# Design review: a minibinder against THAP4

Target, peroxynitrite isomerase THAP4 isoform X1 from Actinopteri (possibly a single domain): MSCPFNYSADLNPAVLPLDWLLGTWQSDEPGEGSFPSIAPFRYTETLHFSHVGQPVVNFMFNAFHAESKKPLHRECGFIRLQPGTNRVAFIIAQNSGLVEIEEGELTGQQLTLQSTALARTSFAKQPHVQQISRHIQLRADGRLEQTVCMALEGQPLTQHLHITYRRTE

Starting design, a minibinder of 64 residues: GKTFRQQIQEFTIPELRELIEQMEVYLDAAKKNPASTKERLERLEDVIRNLKEVLAEKEREAGQ

A model of the two together, with the target as the first chain:
């Protein structure tokens, strides 16, 4: 007999504490985005979190400008947990040509992360991103919330993106 | 492929204790979340029960 608890049967126990992320999330109202050299903007976003039974969760984040529907930032990669600890790592590739590792802590249904390694294509335009922090939590009202802060060269860490989502799958 | 229980068996006793603790914190947060279904909460409770059964088995085998 196959395991009766489908996500437990297929989900690697090393990532069980992340199972609340699995599935698809759609922004419920446009998020707020800001960059130093452009006007503030509003965006929509779909998040996908999935797995194939390996000790990792795969993700893909796709954002669009709220008015024009033009594609904006996109991120994809993997999430890992260090066994026997609350340490979490996101391994991320961004459509800008930036790749990064963010590490931090998982507590309940909350993730708090800071970049620990950043690399970019050799032709990346300045100013370069030097630090990223990320906070993701499942709120009591059932919405997922993500805040991303970013520091460019010579700049303090400031809020870059903020948005909430509802599960659609 | 390995079953869920087979994969849990590969955890050390300290790793399994930590996983159980993390899952209990998760369950507590989920109970406070109005969006959690009764079915989801029952599944989380079942998972934790299974983890504790494996821990007890490992502790007996280790002479604890």
């Amino acid at each position: 007999m196959s395991c009766p608890f489908n996500y437990s049967a297929d989900l690697n126990p090393a990532v069980l504490p992340l199972d609340w992320l699995l599935g698809t999330w759609q922004s419920d109202e446009p998020g707020e985005g800001s960059f130093p050299s452009i006007a503030p903007f509003r965006y929509t976003e779909t998040l996908h979190f999935s797995h194939v039974g390996q000790p990792v969760v795969n993700f893909m984040f796709n954002a669009f400008h709220a008015e024009s529907k033009k594609p904006l930032h996109r991120e994809c990669g993997f999430i890992r947990l260090q066994p026997g600890t609350n340490r979490v790592a996101f391994i991320i590739a961004q459509n800008s040509g930036l790749v990064e590792i963010e590490e931090g802590e998982l507590t309940g249904q909350q993730l708090t992360l800071q970049s620990t390694a950043l690399a970019r294509t050799s032709f990346a335009k300045q100013p370069h991103v030097q630090q990223i922090s990320r906070h993701i939590q499942l709120r009591a009202d059932g919405r997922l919330e993500q805040t991303v802060c970013m520091a460019l060269e010579g700049q303090p860490l400031t809020q870059h993106l903020h948005i909430t989502y509802r599960r659609t799958e | 492929g390995k079953t869920f229980r087979q994969q849990i068996q590969e955890f050390t006793i300290p790793e399994l204790r930590e996983l159980i603790e993390q899952m209990e914190v998760y369950l507590d947060a989920a109970k406070k979340n109005p969006a959690s279904t009764k079915e989801r909460l029952e599944r989380l409770e079942d998972v934790i029960r299974n983890l504790k059964e494996v821990l007890a088995e490992k502790e007996r085998e280790a002479g604890q």

The site centers on a nonpolar stretch of the target: P13, A14, L16 and P17. Around it lie the target's D19 and W20, its P83 to N86 loop, G108 and Q109, and the turn around A140. The binder has three helices, with the second supplying much of the contact.

Every structure and outcome here is computed, and none has been confirmed by experiment. Each mutant is compared with the baseline, the best design up to that point, and all edits are to the binder.

## 1. A35H

A35H is predicted to leave binding about the same. In the loop after helix 2, alanine only grazes target G142, whereas histidine rests against D141 and G142 and hydrogen-bonds to the D141 backbone. The added contact brings no clear benefit, and the edit is not kept.

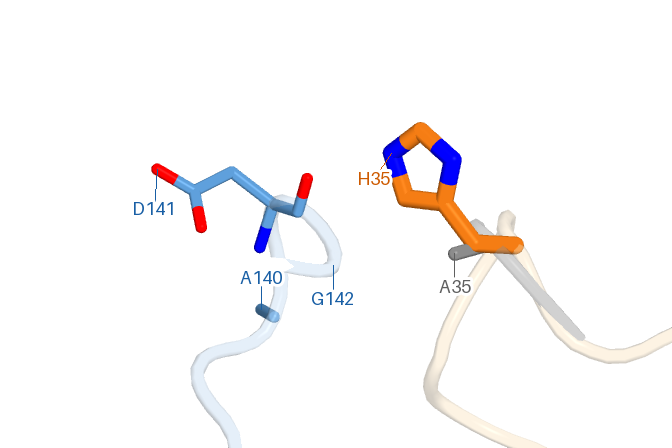
A35H beside target A140, D141 and G142, with the old side chain gray, the new one orange and target residues blue. Dashes in these pictures mark polar contacts in a single prediction; the text goes by what most predictions agree on, which may be fewer bonds.

## 2. F11Y/Q22K/A29E/A30Q

F11Y/Q22K/A29E/A30Q is expected to be a weaker binder and is dropped. In the baseline, F11 covers target P13 and A14, Q22 hydrogen-bonds to the target's T85 backbone, and both alanines brush target Q109. The mutant cannot be placed reliably, so its contacts offer no explanation.

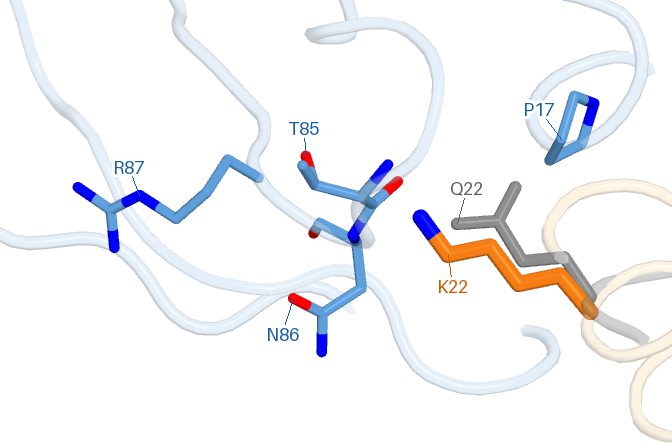
Q22K, overlaid on the baseline pose, near target P17, T85 and N86.

## 3. Q7R/R40K/V47R/L51Q

Q7R/R40K/V47R/L51Q underperforms in silico, so the baseline stands. Before the edits, Q7 meets target P13, R40 forms a salt bridge with target D19, and V47 and, marginally, L51 touch target L16. The new pose is uncertain, but polar groups on helix 3 may be poor neighbors for that leucine.

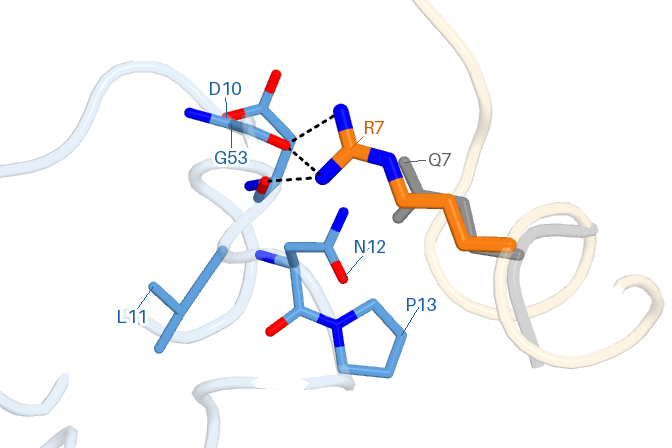
Q7R with target D10, N12, P13 and G53.

## 4. N33S/R43K

N33S/R43K performs on a par with the baseline in silico and is not adopted. Serine keeps the loop's contact with target A140, while the hydrogen bond moves from the target's R139 backbone to that of A140. On helix 3, lysine lies more fully against target F5 than arginine does. Both edits preserve the general chemistry, which may explain the tolerance.

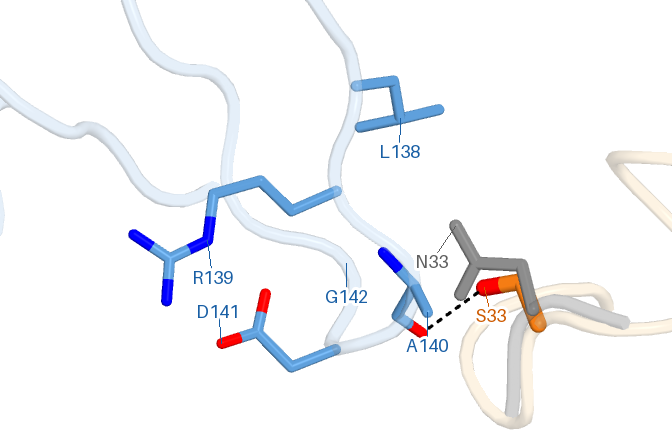
N33S next to target R139, A140 and D141.

## 5. I8H/A29I

I8H/A29I is predicted to diminish binding sharply and is discarded. I8 on helix 1 normally sits against target P13, and A29 on helix 2 just reaches target Q109. No dependable pose emerges. Histidine may spoil a nonpolar contact, or branched isoleucine may crowd the target, but this pair cannot separate the two.

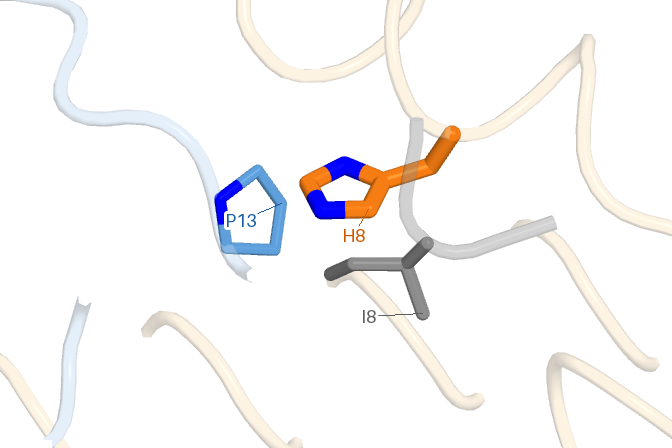
I8H beside target P13.

## 6. E15D/L19H/Q22N/L51K

E15D/L19H/Q22N/L51K is expected to hurt binding badly, leaving the baseline unchanged. Along helix 2, E15 originally meets target P83 and G84, L19 meets target P17, and Q22 bonds to the target's T85 backbone. L51 on helix 3 skims target L16. Shorter reach at 15 and 22 and added polarity at 19 and 51 are plausible costs, though there is no trustworthy pose to check.

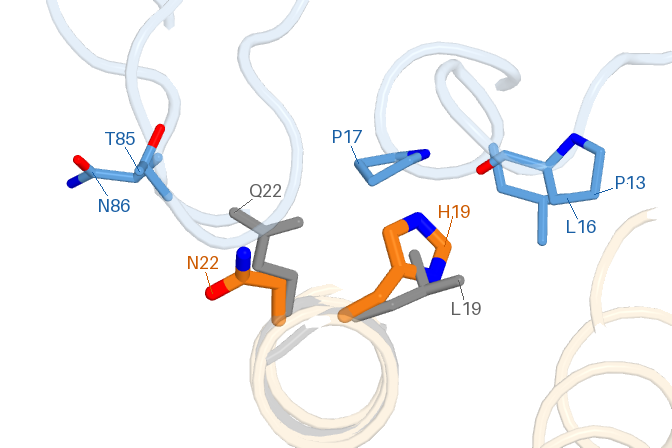
L19H and Q22N, overlaid on the baseline pose, near target P17, T85 and N86.

## 7. F11L/Y26W/R43I/L51F

F11L/Y26W/R43I/L51F underperforms by a wide margin in silico and is set aside. The baseline's Y26 nestles among target D19, W20 and Q109, hydrogen-bonding to D19 and the W20 backbone. Tryptophan is larger and lacks the hydroxyl, so it may not reproduce that fit. However, the pose is unresolved, and the mutant also replaces the ring over target P13 and A14 and two lightly engaged helix 3 residues.

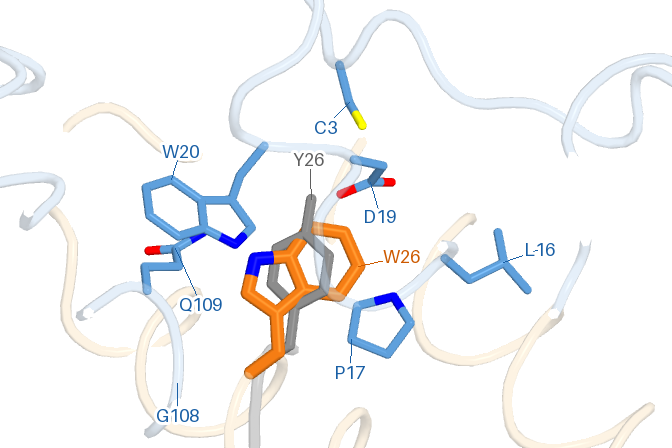
Y26W among target P17, D19, W20 and Q109.

## 8. A30N

A30N alone is predicted to weaken binding, so alanine stays. This helix 2 residue has only a glancing contact with target Q109, and the mutant has no reliable placement, so contacts do not explain the loss. Asparagine's lower preference for helices is one possible cause.

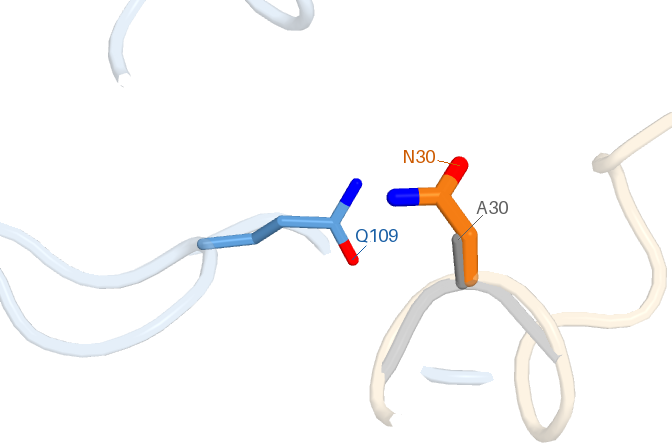
A30N, overlaid on the baseline pose, beside target Q109.

## 9. I8M/L19M/M23W/V47F

I8M/L19M/M23W/V47F is expected to hurt binding and is not retained. The original residues, drawn from all three helices, together cover target P13, L16 and P17. Every replacement is still hydrophobic, yet the binding mode becomes uncertain. This suggests that size and shape matter here, either against the target or within the binder's own core.

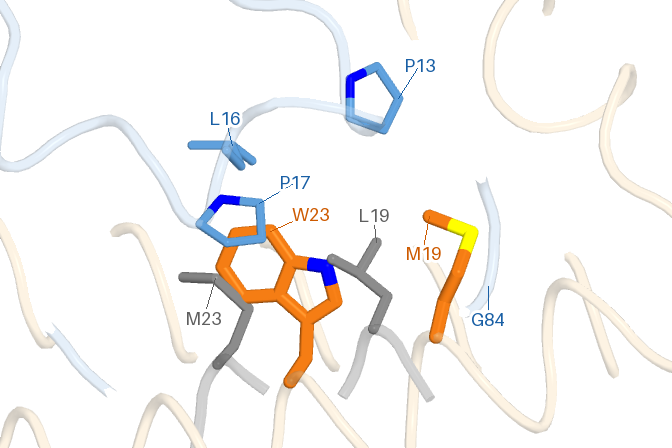
M23W and L19M with target P13, L16 and P17.

## 10. E18V

E18V is predicted to boost binding greatly and becomes the baseline. Both side chains lie against target G84 and T85 from helix 2, but valine probably does so without the cost of partly stripping water from a charge. Elsewhere, binder Q22 gains a hydrogen bond to target N86. The improvement comes even though binder N33 and P34 lose their contacts around target R139 and A140.

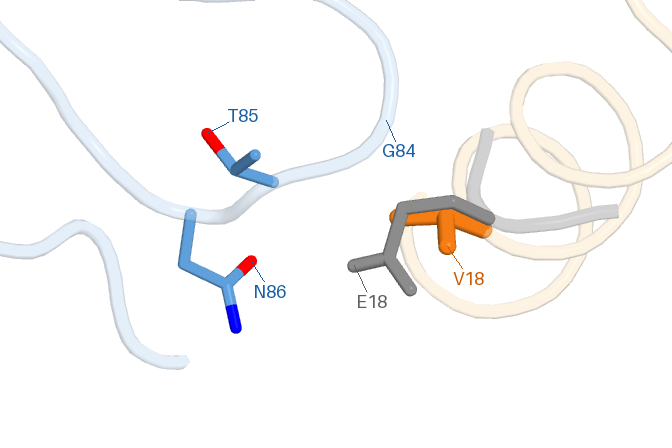
E18V against target G84, T85 and N86.

## 11. Q22L/R40Q

Q22L/R40Q outperforms the baseline in silico, and both edits are carried forward. Leucine gives up glutamine's hydrogen bonds to target N86 and the T85 backbone, and fits against P17 and N86. Q40 loses the salt bridge to target D19 and finds no lasting partner. Meanwhile, binder Y26 gains contact with target P17, and binder N33 returns to target R139 and A140. Nonpolar packing at 22 may outweigh the lost polar bonds, although this mutant alone cannot assign credit.

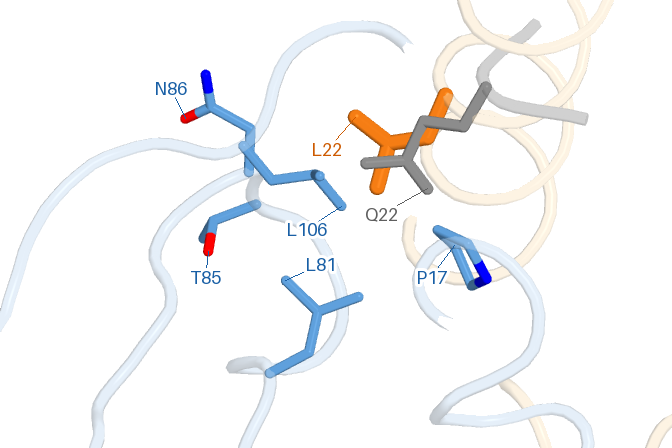
Q22L with target P17, L81, N86 and L106.

## 12. F4I/Q7R/L19V/Y26R

F4I/Q7R/L19V/Y26R is expected to be a much weaker binder and is rejected. F4 covers target P13 and L16, and L19 covers target P17, whereas their smaller replacements only graze P13. R26 forms a salt bridge with target D19 and still touches W20, but loses P17 and Q109. R7 adds hydrogen bonds to the backbone of target D10 and G53. The new polar bonds apparently cannot make up for the lost packing.

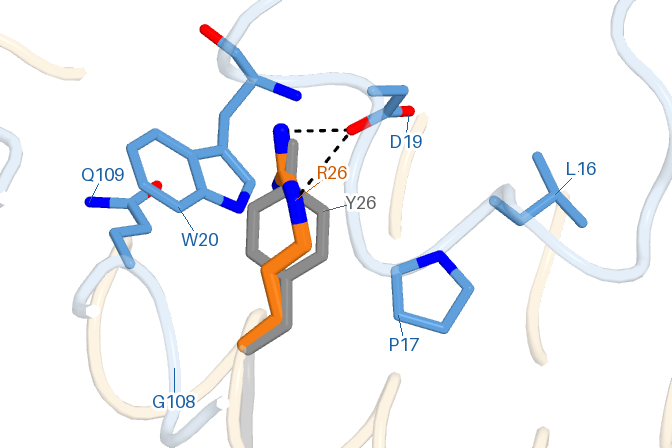
Y26R among target P17, D19, W20 and Q109.

## 13. Q40R

Reverting one edit with Q40R makes no appreciable difference to predicted binding, so the baseline keeps Q40. Arginine restores the salt bridge to target D19 but also approaches the positive target R167, and the effects may cancel. By implication, Q22L accounts for the gain in mutant 11.

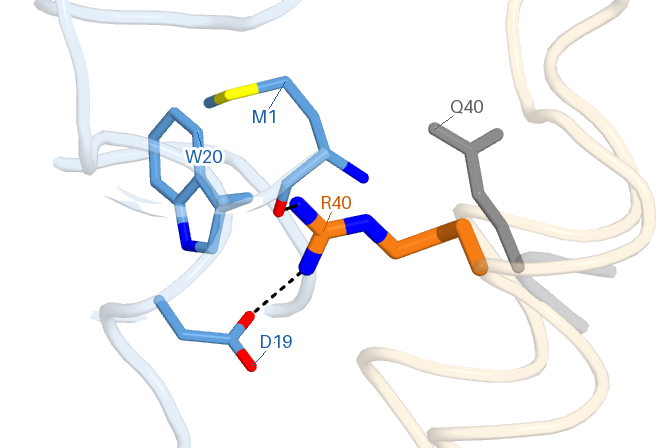
Q40R near target M1, D19 and W20.

## 14. L22E

L22E is predicted to weaken binding severely, and leucine remains. Glutamate hydrogen-bonds to the target's N86 backbone but forfeits leucine's packing against P17 and N86. Binder Y26 also loses touch with target P17. With leucine apparently ahead of glutamine too, this position seems to favor a nonpolar surface over hydrogen bonding.

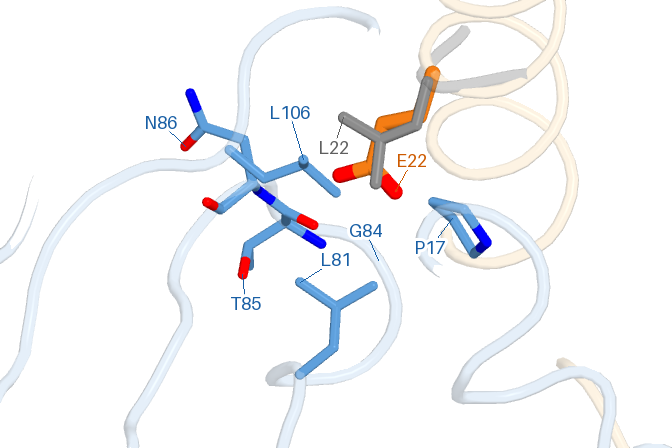
L22E with target P17, L81, N86 and L106.

## 15. F4W/F11I/E15R/L22H

F4W/F11I/E15R/L22H underperforms heavily in silico and goes no further. It replaces both phenylalanines around target P13, reverses the charge beside target P83 and G84, and puts a polar ring where leucine meets target P17. Any of these could contribute, and the modelled complex is too uncertain to say which.

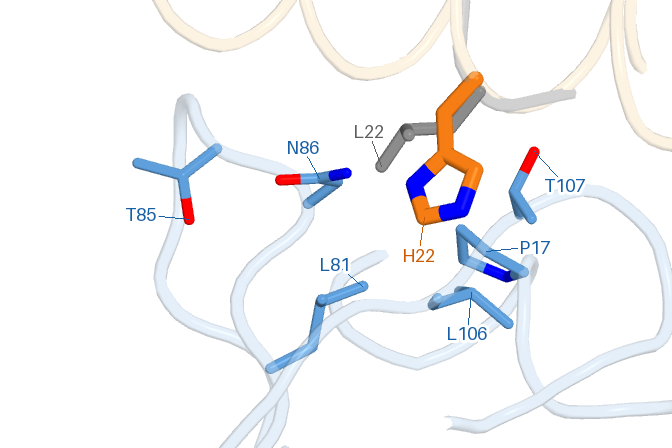
L22H, overlaid on the baseline pose, near target P17, N86 and L106.

## 16. Q9R/P14K/P34S/Q40R

Q9R/P14K/P34S/Q40R is predicted to strengthen binding and becomes the baseline. Where P34 simply touches target A140, S34 hydrogen-bonds to its backbone, including a main-chain bond. Unlike proline, serine has a backbone NH and a hydroxyl to offer. R40 pairs with target D19 and leans on F5, while positions 9 and 14 have no persistent target contact before or after.

Binder A29 also settles against target G108 and Q109, and Y26 bonds to the target's W20 backbone. Since Q40R alone is neutral, P34S is a plausible contributor, but no mutant isolates it.

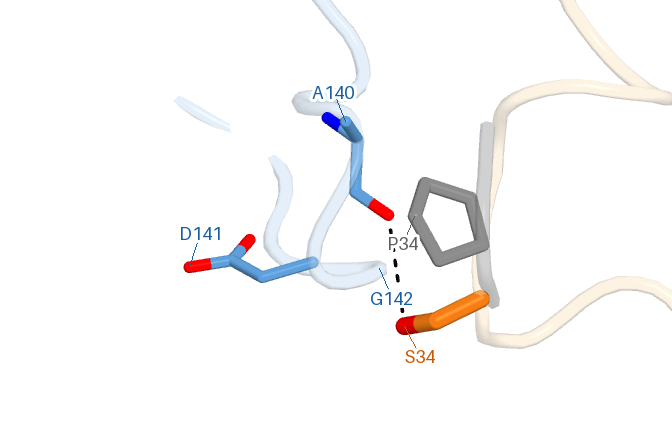
P34S beside target A140, D141 and G142.

## 17. V25L/A29Y/N33Y/R40Y

V25L/A29Y/N33Y/R40Y is predicted to diminish binding greatly, so the baseline holds. Beforehand, V25 skims target T107 and G108, A29 sits against target G108 and Q109, N33 bonds to the target's R139 backbone, and R40 pairs with target D19. Bulkier residues may crowd this edge and displace its polar bonds, though no reliable pose confirms that.

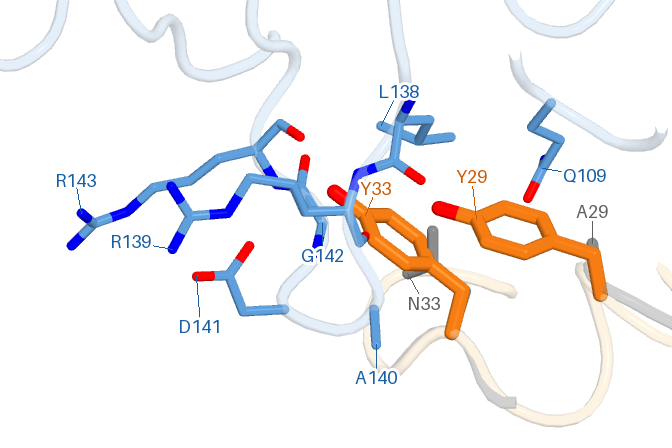
N33Y and A29Y, overlaid on the baseline pose, near target Q109, R139 and A140.

## The final design

The best design is mutant 16, which carries Q9R/P14K/E18V/Q22L/P34S relative to the start and is expected to be a far stronger binder. Position 40 is back to its original arginine.

Final sequence: GKTFRQQIREFTIKELRVLIELMEVYLDAAKKNSASTKERLERLEDVIRNLKEVLAEKEREAGQ

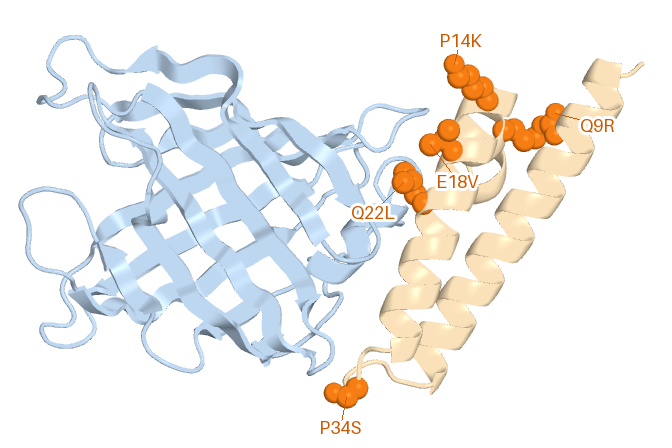
The final complex, with the target pale blue, the binder pale orange and side chains that differ from the start as orange spheres.

## What this target wants from a binder

The predictions favor a closely fitted nonpolar face over target P13, A14, L16 and P17, supplied by binder F4, I8, F11, L19, M23 and V47. Beside it, binder Y26 combines ring packing with hydrogen bonds to target D19 and the W20 backbone. These positions are edited only in groups, so their individual importance is inferred.

The clearest preferences are for aliphatic side chains on helix 2: valine at 18 against target G84 and T85, and leucine at 22 against target P17 and N86. Alanine appears to suit binder positions 29 and 30, and small polar residues at 33 and 34 can engage the backbone around target A140. Binder R40 pairs with target D19, but offers no predicted gain over glutamine by itself.

The predictions argue against glutamate at 18 or 22 and asparagine at 30. More tentatively, they disfavor resizing or adding polarity to the central nonpolar residues, adding bulk near target Q109, and giving up packing to gain a hydrogen bond or salt bridge at the center of the site.